Side-chain fit in a minibinder against an HK97 gp10 family phage protein

An exposed strand edge and a spread of nonpolar side chains make different chemical demands on a binder. The strand offers backbone hydrogen bonds, which require precise alignment, while the nonpolar surface must be shielded from water by groups of complementary shape. Both occur at one site on the target, an HK97 gp10 family phage protein from Pseudochrobactrum.

Target sequence: MVQQNFAAQVDAFVMQTQRRMLAAFRTAAQFVIEDMIDRVPVDTGFLRASVVVSLDGARPPDRPLSAGSKPKQYELNPQYTLAIAGAEIGNTIWASFTANYGAHVEYGTNGRQGRGMVRLAAQNWPVHVARASDEVRKQSGA

Starting binder sequence: MAVIGLSVADAMEDLFDLMPDDMYEEAKREAKRKGTPEAKLNARTMKVMREEWDRRVAAGEANIKQFFKDIADIAKRKLGQ

Modelled complex:
């Protein structure tokens, strides 16, 4: 007959392990999204600011840049951190550039090379995971 | 389309493949350092978790969501006797 402390300790440790892994995932997701943002040109800041993070699917690229927008007019909105913090095992975190020219910047147009900001950030996933794992381990050791 | 989708369940399967060796070694070091029954049980629990995950990967049954639904009961059964 197992004692109550034994069962509770196993349950707590399993939950703690799952929480640590989820924290590492959320941190890695943060790093990937930052990586994508860092790869786009600043210009007006609109494309960078157009990132929407959602647990309810991708968001359409339906936002046009206003004519006459000025350099650095648009600032990043850090609200995507809240969406990431809400993610659980059953979720998918979607990060979408909602500026209507986002795909042209990603893949390029005739005569212009694409930035590949999504593709290159995604290719860095193992680096982001390793970094996230280290961050979570340091927090556990503190 | 400039979009990325990060499935938590799929990504955690990648994380578990990358992290579990560190987490088991960490649990062993903590058990040695503290010497308490609780820390020793944590290390034994992590060993069961690692072995069961490895078994599921080898069997083509690697699903981190299902693993975490099952693993506490599996560990209690194996370690309780």
């Amino acid at each position: 007959m197992v004692q109550q402390n034994f069962a509770a300790q196993v349950d707590a440790f399993v939950m703690q392990t799952q929480r640590r892994m989820l924290a590492a995932f959320r941190t890695a997701a943060q790093f990937v999204i930052e990586d994508m943002i860092d790869r786009v040109p600043v210009d007006t800041g609109f494309l960078r600011a157009s990132v929407v993070v959602s647990l309810d699917g991708a968001r359409p690229p339906d936002r046009p840049l206003s004519a006459g927008s000025k350099p650095k007019q648009y600032e990043l909105n850090p609200q995507y951190t809240l969406a990431i913090a809400g993610a659980e095992i059953g979720n998918t975190i979607w990060a979408s550039f909602t500026a209507n020219y986002g795909a042209h910047v990603e893949y390029g147009t005739n005569g212009r090379q694409g930035r590949g900001m999504v593709r290159l950030a995604a290719q860095n996933w193992p680096v982001h995971v390793a970094r996230a794992s280290d961050e979570v381990r340091k927090q556990s050791g503190a | 389309m400039a979009v990325i989708g990060l499935s938590v369940a799929d990504a955690m399967e990648d994380l578990f493949d990358l992290m579990p060796d560190d987490m088991y070694e960490e649990a062993k070091r903590e058990a040695k350092r503290k010497g308490t029954p609780e820390a020793k049980l944590n290390a034994r629990t992590m060993k069961v978790m690692r072995e069961e995950w490895d078994r599921r990967v080898a069997a083509g049954e690697a699903n981190i969501k299902q693993f975490f639904k099952d693993i506490a009961d599996i560990a209690k059964r194996k370690l309780g006797q």

The binder has 81 residues, arranged as two short strands followed by three helices. At the start, the backbones of binder A2, I4 and L6 pair with target F97, A95 and I93, respectively. The binder's first helix lies against target M21, F25 and V129, and its second and third helices cover the target's helical surface from F6 to M21.

All structures and outcomes here are computed rather than measured, with each change in binding reflecting how a predictive model rates that variant's interface. Every candidate carries binder mutations made on the running best and is compared with it.

1. L to G at position 41, in the second helix, leaves the modelled interface about as good as before and is not retained. Leucine lies against target F6, Q9 and V10, whereas glycine only grazes Q9. Glycine both removes nonpolar surface and tends to destabilize helices, so its acceptance suggests that the rest of the interface can compensate for this patch.

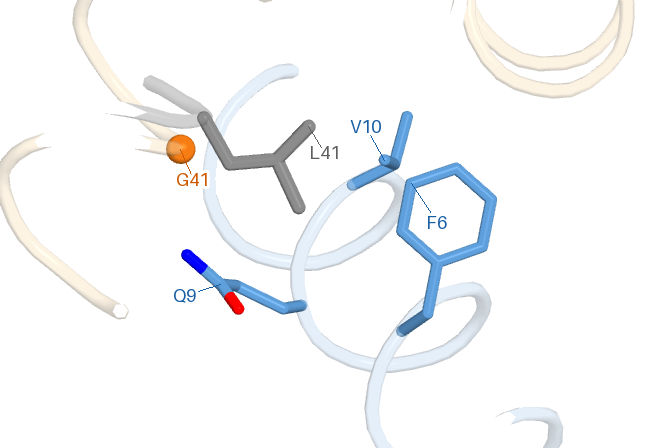
L to G at position 41, with the old side chain in gray, the new residue in orange and target F6, Q9 and V10 in blue. The close-ups each come from a single predicted structure, whose polar contacts are dashed; the text goes by what most predictions agree on, which may be fewer bonds.

2. A to N at position 2 and I to V at position 4, both in the first strand, have a neutral predicted effect. The backbone hydrogen bonds to target F97 and A95 survive. Asparagine gives up alanine's packing against target F97 and G102, while valine keeps target M36 and exchanges A122 for V118. Preserved strand pairing may explain the tolerance. Neither mutation is kept.

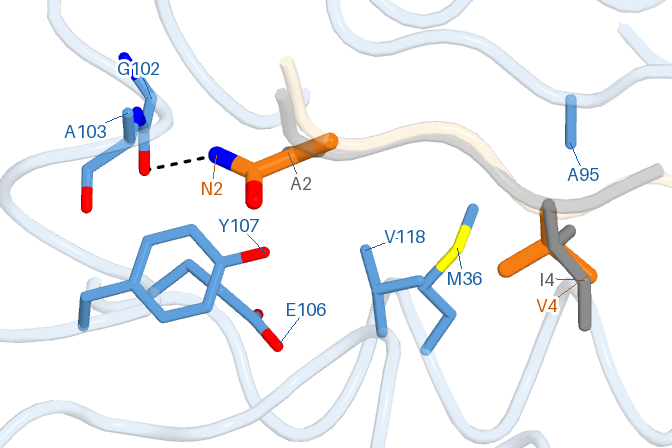
A to N at position 2 and I to V at position 4, near target M36, A95, G102 and V118.

3. With M to R at position 19, in the first helix, the modelled interface improves, and this candidate becomes the running best. Methionine rests against target S133. Arginine instead brings its positive charge near target R137, which would ordinarily be repulsive, and binder L15 loses its contact with target F25. These contacts do not explain the gain.

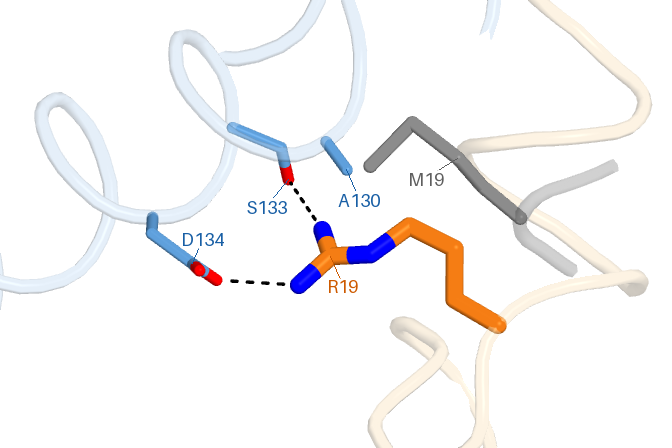
M to R at position 19, with the old binder laid onto the new pose beside target A130, S133 and D134.

4. G to L at position 5, in the loop after the first strand, makes no appreciable difference to the prediction. Glycine merely brushes target T92, I93 and W94, while leucine settles against T92 and W94. Covering a tryptophan with an aliphatic group is chemically reasonable, but the added packing brings no evident benefit, and glycine stays.

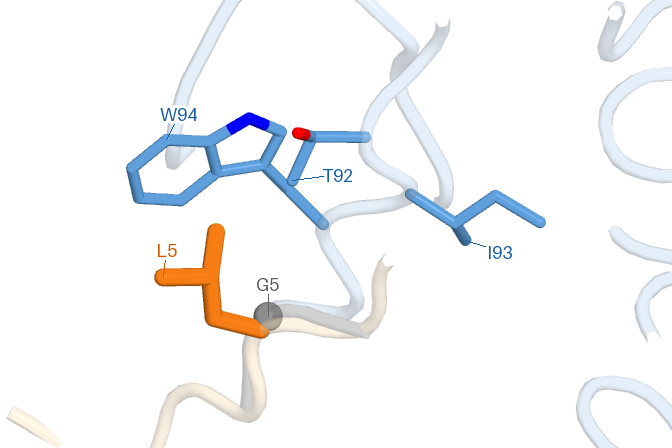
G to L at position 5, beside target T92, I93 and W94.

5. V to I at position 8, in the second strand, and A to F at position 72, in the third helix, together have a strongly negative predicted effect. Isoleucine keeps target F25 and I89 and adds M21. Phenylalanine also reaches target M21 and I89, abandoning alanine's contact with V14. The pose shifts, and binder L41 separates from target F6 and Q9. Two enlarged side chains may be crowding the same patch, although neither can be blamed individually. Both are discarded.

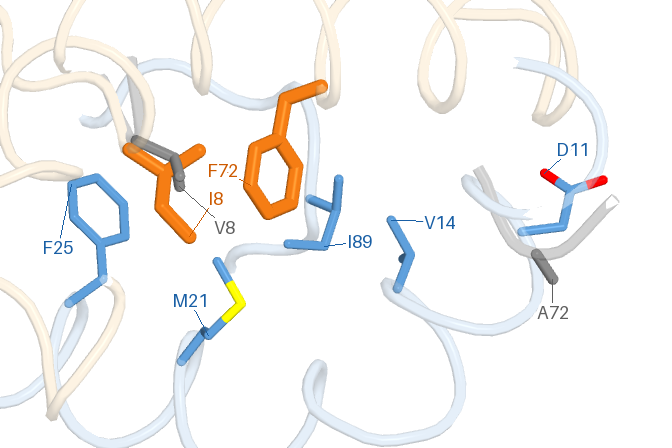
V to I at position 8 and A to F at position 72, among target V14, M21, F25 and I89.

6. When A to T at position 2 accompanies K to Y at position 76, in the third helix, the modelled interface deteriorates sharply, and the pair is rejected. In the running best, binder A2 pairs with target F97, while binder K76 lies along target F6, A7 and V10 and forms a salt bridge with D11. Tyrosine cannot supply that charge, which is one possible cause. The candidate cannot be placed reliably on the target, so its contacts are unknown.

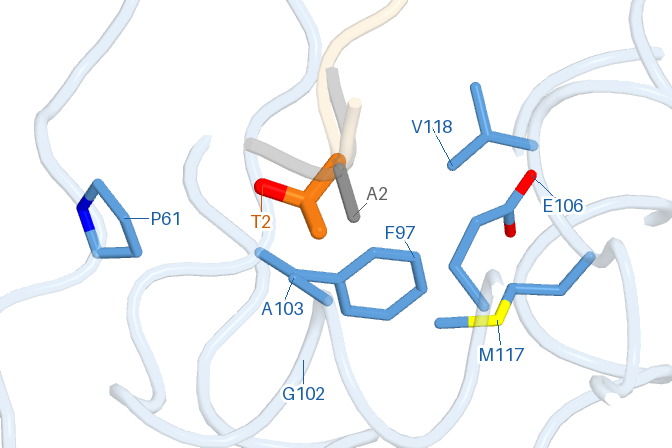
A to T at position 2, near target P61, F97, G102 and V118.

7. F to L at position 68 and K to Y at position 76, both in the third helix, give a large negative predicted effect and are dropped. The mutations remove an aromatic ring from target V14, Q18 and M21 and a positive charge from beside target D11. No trustworthy binding geometry emerges. The tyrosine shared with the preceding candidate is a suspect, though each case includes another mutation.

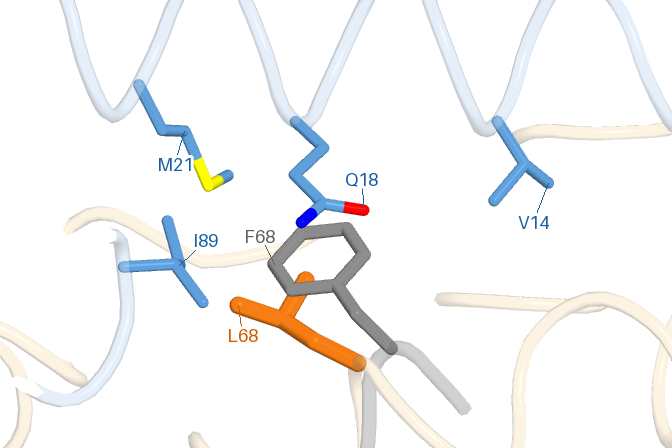
F to L at position 68, with the candidate laid onto the earlier pose near target V14, Q18, M21 and I89.

8. On its own, F to L at position 68 leaves the prediction essentially unchanged and is not adopted. The smaller leucine still meets target Q18 but no longer reaches V14 or M21. Since that loss is tolerated, the deterioration in candidate 7 probably arises from replacing binder K76, either by itself or in combination with the leucine.

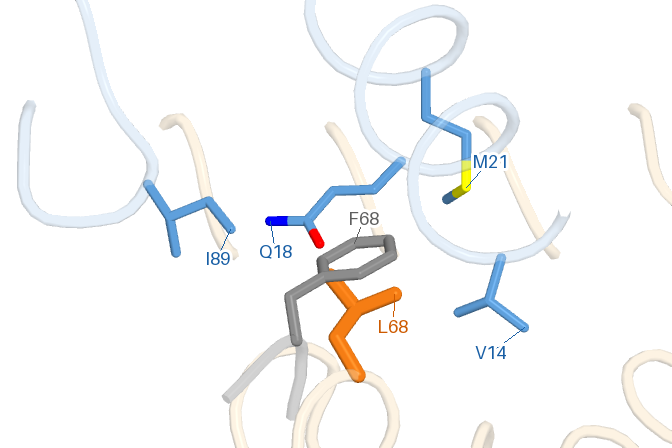
F to L at position 68, beside target V14, Q18, M21 and I89.

9. For A to H at position 2, in the first strand, the predicted effect is strongly negative, so alanine remains. Histidine preserves the backbone pairing and packing with target F97, and adds contact with target P61 and a hydrogen bond to the backbone of target R59. Elsewhere, binder M1 loses target P61 and binder K65 loses target I89. The ring may displace its neighbor, but the contacts do not readily account for so large a decline.

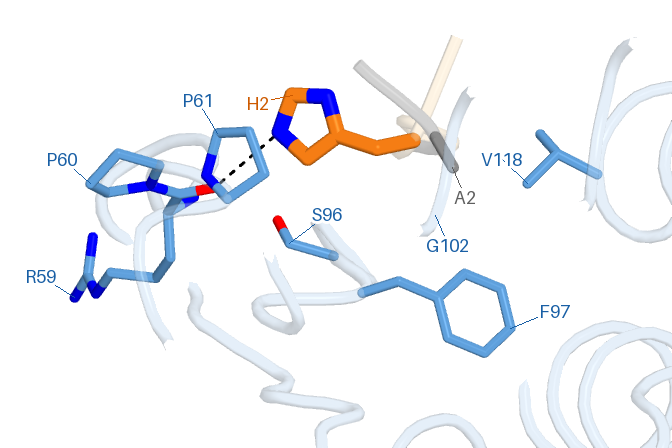
A to H at position 2, near target R59, P61 and F97.

10. D to M at position 10, in the second strand, and L to E at position 18, in the first helix, have a positive predicted effect, and both enter the running best. Neither old residue has a persistent contact with the target. Methionine now nestles among target A29, V32, I93 and W125 and pairs its backbone with I93, while glutamate only skims target P126 and V129. The strand pairing slides by four residues, so that binder L6 replaces A2 opposite target F97, and binder M1 moves to target A122 and W125. Burying a flexible nonpolar side chain where aspartate would be costly plausibly favors this new register, although the two mutations are not separated here.

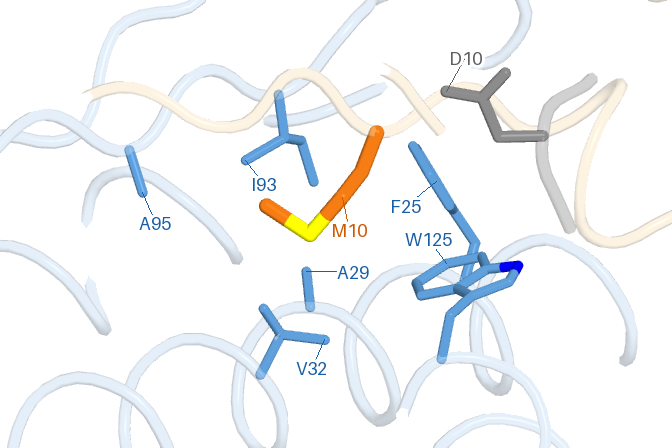
D to M at position 10, with the old binder laid onto the new pose among target A29, V32, I93 and W125.

11. The modelled interface deteriorates severely with L to F at position 15, in the first helix. Phenylalanine retains target A24, F25 and V129, but loses M21 and reaches A28 and W125. Binder D14 loses its own contact with target W125, and the salt bridge between binder E26 and target R20 breaks as binder E18 takes it over. The larger, rigid ring seems to disturb the seating of the helix. Leucine is retained.

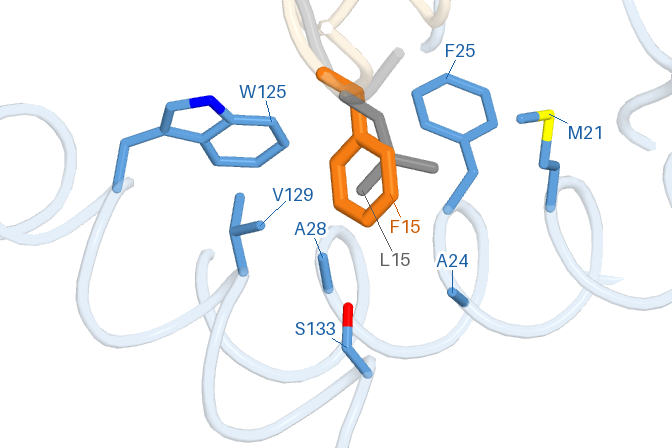
L to F at position 15, surrounded by target M21, A24, F25, A28, W125 and V129.

12. M to R at position 10, in the second strand, has a negative predicted effect and is not kept. Arginine finds no lasting partner, forfeiting methionine's packing with target A29, V32, I93 and W125 and its backbone pairing. The pose shifts back toward the earlier register, with binder A2 again opposite target F97. Because binder E18 is still present, this supports a role for methionine itself: neither charged residue seen at position 10 occupies the nonpolar pocket.

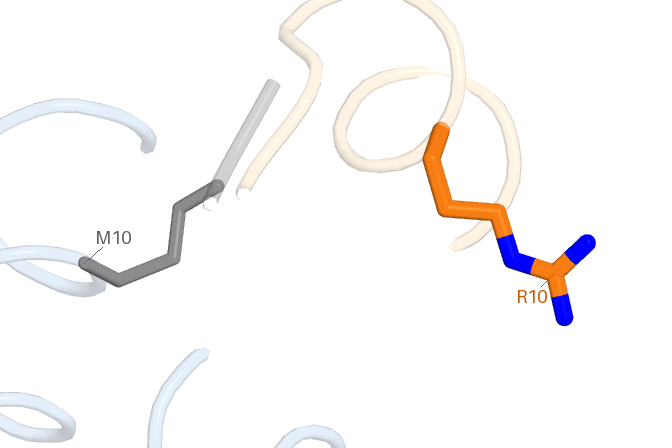
M to R at position 10, with the old binder laid onto the new pose and no target residue near enough to draw.

13. Combining E to K at position 38, in the second helix, with F to Q at position 68, in the third, makes the modelled interface deteriorate greatly. Beforehand, glutamate makes only glancing contact with target Q9 and F13, whereas phenylalanine covers target V14, T17, Q18 and M21. A polar amide may suit that largely nonpolar patch poorly, but the candidate's placement is too uncertain to interpret, and the charge reversal could also contribute. The running best stands.

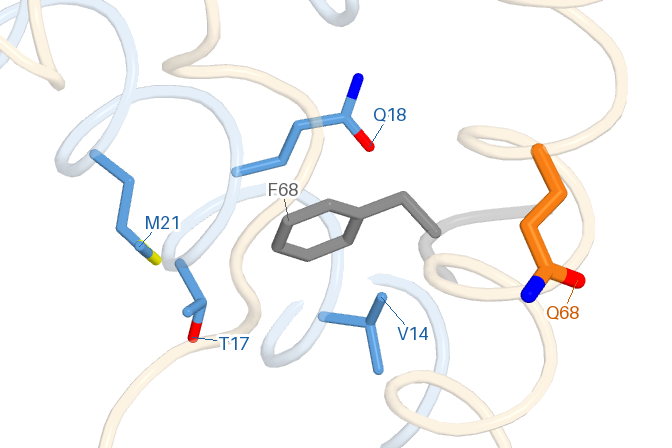
F to Q at position 68, with the candidate laid onto the earlier pose near target V14, T17, Q18 and M21.

14. I to L at position 4 and L to I at position 6, in the first strand and the following loop, produce a strongly negative predicted effect and are discarded. Binder residue 4 leaves target W94 for V32, M36 and V118 and pairs with A95. Binder residue 6 leaves target P61, G102, A103 and E106 for F25, A29, V32 and W125, and pairs with I93 instead of F97. This is the earlier register, with isoleucine in the pocket that binder M10 occupies in the running best. Side-chain branching, with no change in size, apparently influences how the strands align.

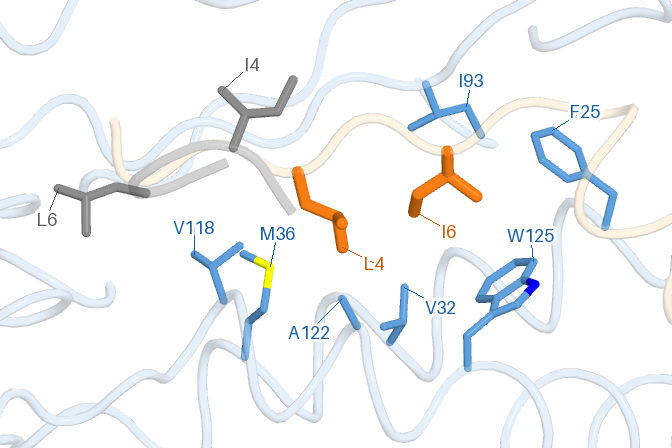
I to L at position 4 and L to I at position 6, with the old binder laid onto the new pose near target F25, V32, M36, I93 and W125.

15. After A to M at position 75, in the third helix, the modelled interface deteriorates, and alanine stays. Methionine makes full contact with target V10, which alanine scarcely reaches. However, binder K76 loses that same valine, binder A72 loses target V14, and binder F68 loses target T17. The longer side chain appears to gain its contact at the expense of its neighbors along the helix.

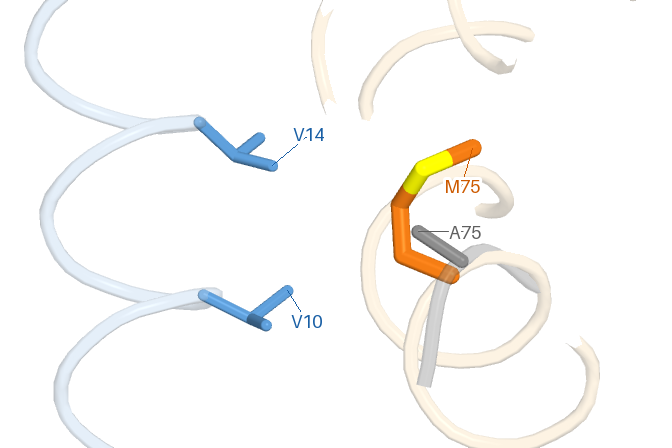
A to M at position 75, beside target V10 and V14.

16. The predicted effect of R to K at position 19, in the first helix, is neutral. Arginine lies at the very edge of contact with target S133, and lysine has no consistent partner. Both are long and positively charged, and nothing here appears to require arginine's guanidinium group. The running best keeps arginine.

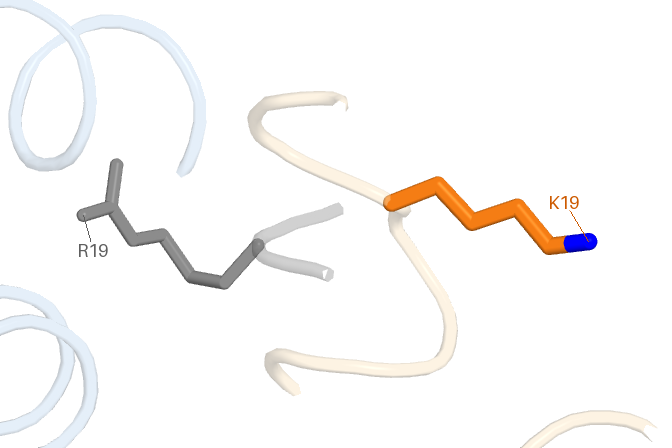
R to K at position 19, with the old binder laid onto the new pose and no target residue within drawing distance.

17. With N to R at position 42, in the second helix, the modelled interface holds level. Arginine maintains asparagine's contact with target F13 and adds a hydrogen bond to target Q16, but also approaches the like charge of target R20. The new bond and the repulsion may offset each other, and the mutation is not carried forward.

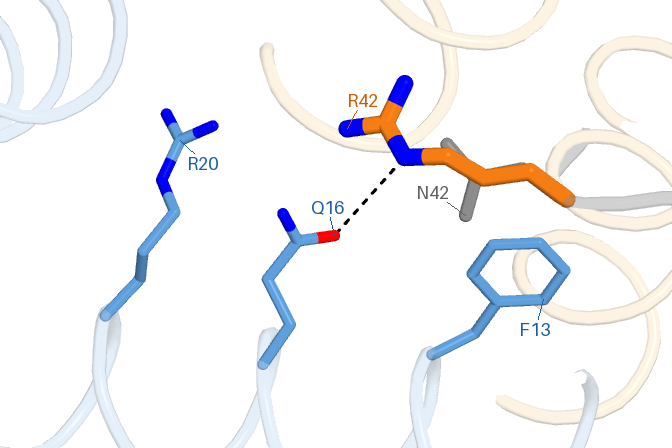
N to R at position 42, near target F13, Q16 and R20.

18. N to L at position 42 and L to I at position 79, in the second and third helices, bring no clear predicted change, and neither is retained. As before, binder residue 42 lies against target F13 and binder residue 79 against target F6. Nearby, binder M46 moves from target F13 to T17. These aromatic target residues seem to accept more than one shape of partner.

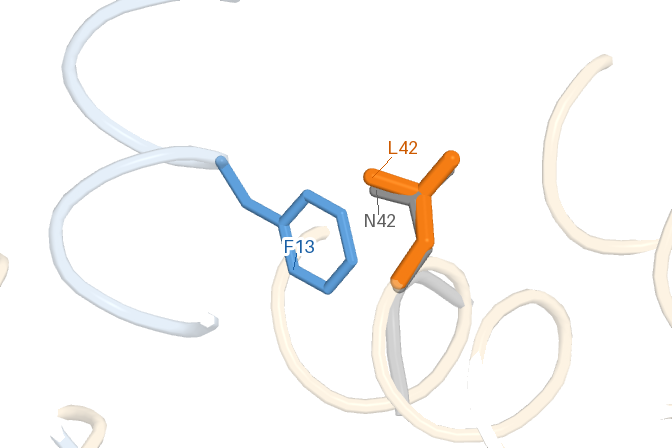
N to L at position 42, beside target F13.

19. F to I at position 68, in the third helix, leaves the modelled interface neither better nor worse, so phenylalanine remains. Isoleucine keeps target Q18, loses V14, T17 and M21, and gains I89, while binder M46 picks up target T17. Together with the leucine result, this suggests that a sizeable nonpolar side chain suffices here without being aromatic.

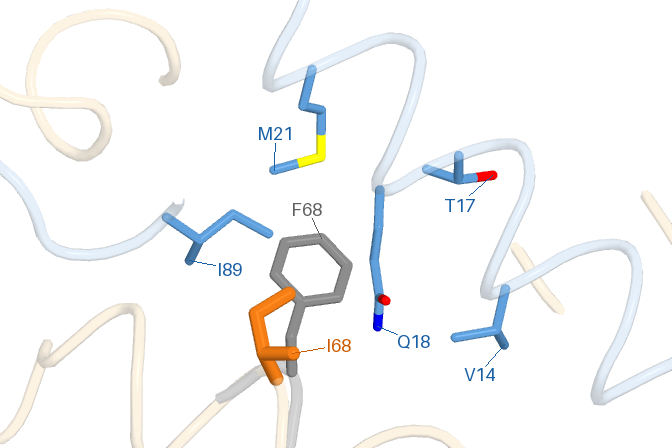
F to I at position 68, among target V14, T17, Q18, M21 and I89.

The best design overall is candidate 10, which carries D to M at position 10, L to E at position 18 and M to R at position 19. Its modelled interface is much better than that of the starting design and is predicted with confidence.

Final binder sequence: MAVIGLSVAMAMEDLFDERPDDMYEEAKREAKRKGTPEAKLNARTMKVMREEWDRRVAAGEANIKQFFKDIADIAKRKLGQ

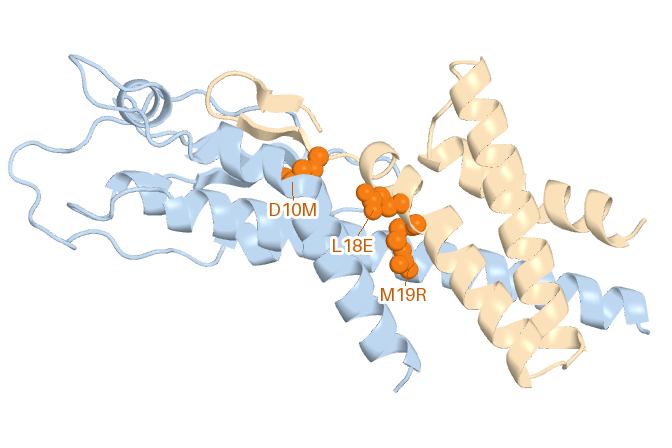
The whole final complex, with the target in pale blue, the binder in pale orange and the side chains that differ from the start as orange spheres.

Against this target, the predictions favor a binder whose L6, V8 and M10 pair with the backbone of target F97, A95 and I93. Position 10 is best served by nonpolar methionine, which fills the pocket formed by target A29, V32, I93 and W125. Among the helices, they favor leucine at position 15 against target M21 and F25, and a substantial nonpolar residue at position 68, where F, L and I all serve. Lysine at position 76 offers both packing and a salt bridge to target D11, although the evidence for it comes from paired mutations. Arginine and lysine do about equally well at position 19, for reasons the contacts leave unclear, and positions 5, 41, 42 and 79 tolerate the substitutions tried.

The predictions disfavor charge at position 10 and added bulk in the form of phenylalanine at 15, methionine at 75 or, in the earlier register, histidine at 2. They also argue against enlarging positions 8 and 72 together, exchanging the isomers at 4 and 6, and combining lysine at 38 with glutamine at 68. Extra contacts alone do not assure a better modelled interface, and the favored side chains are those that fit their own patch while leaving their neighbors well seated.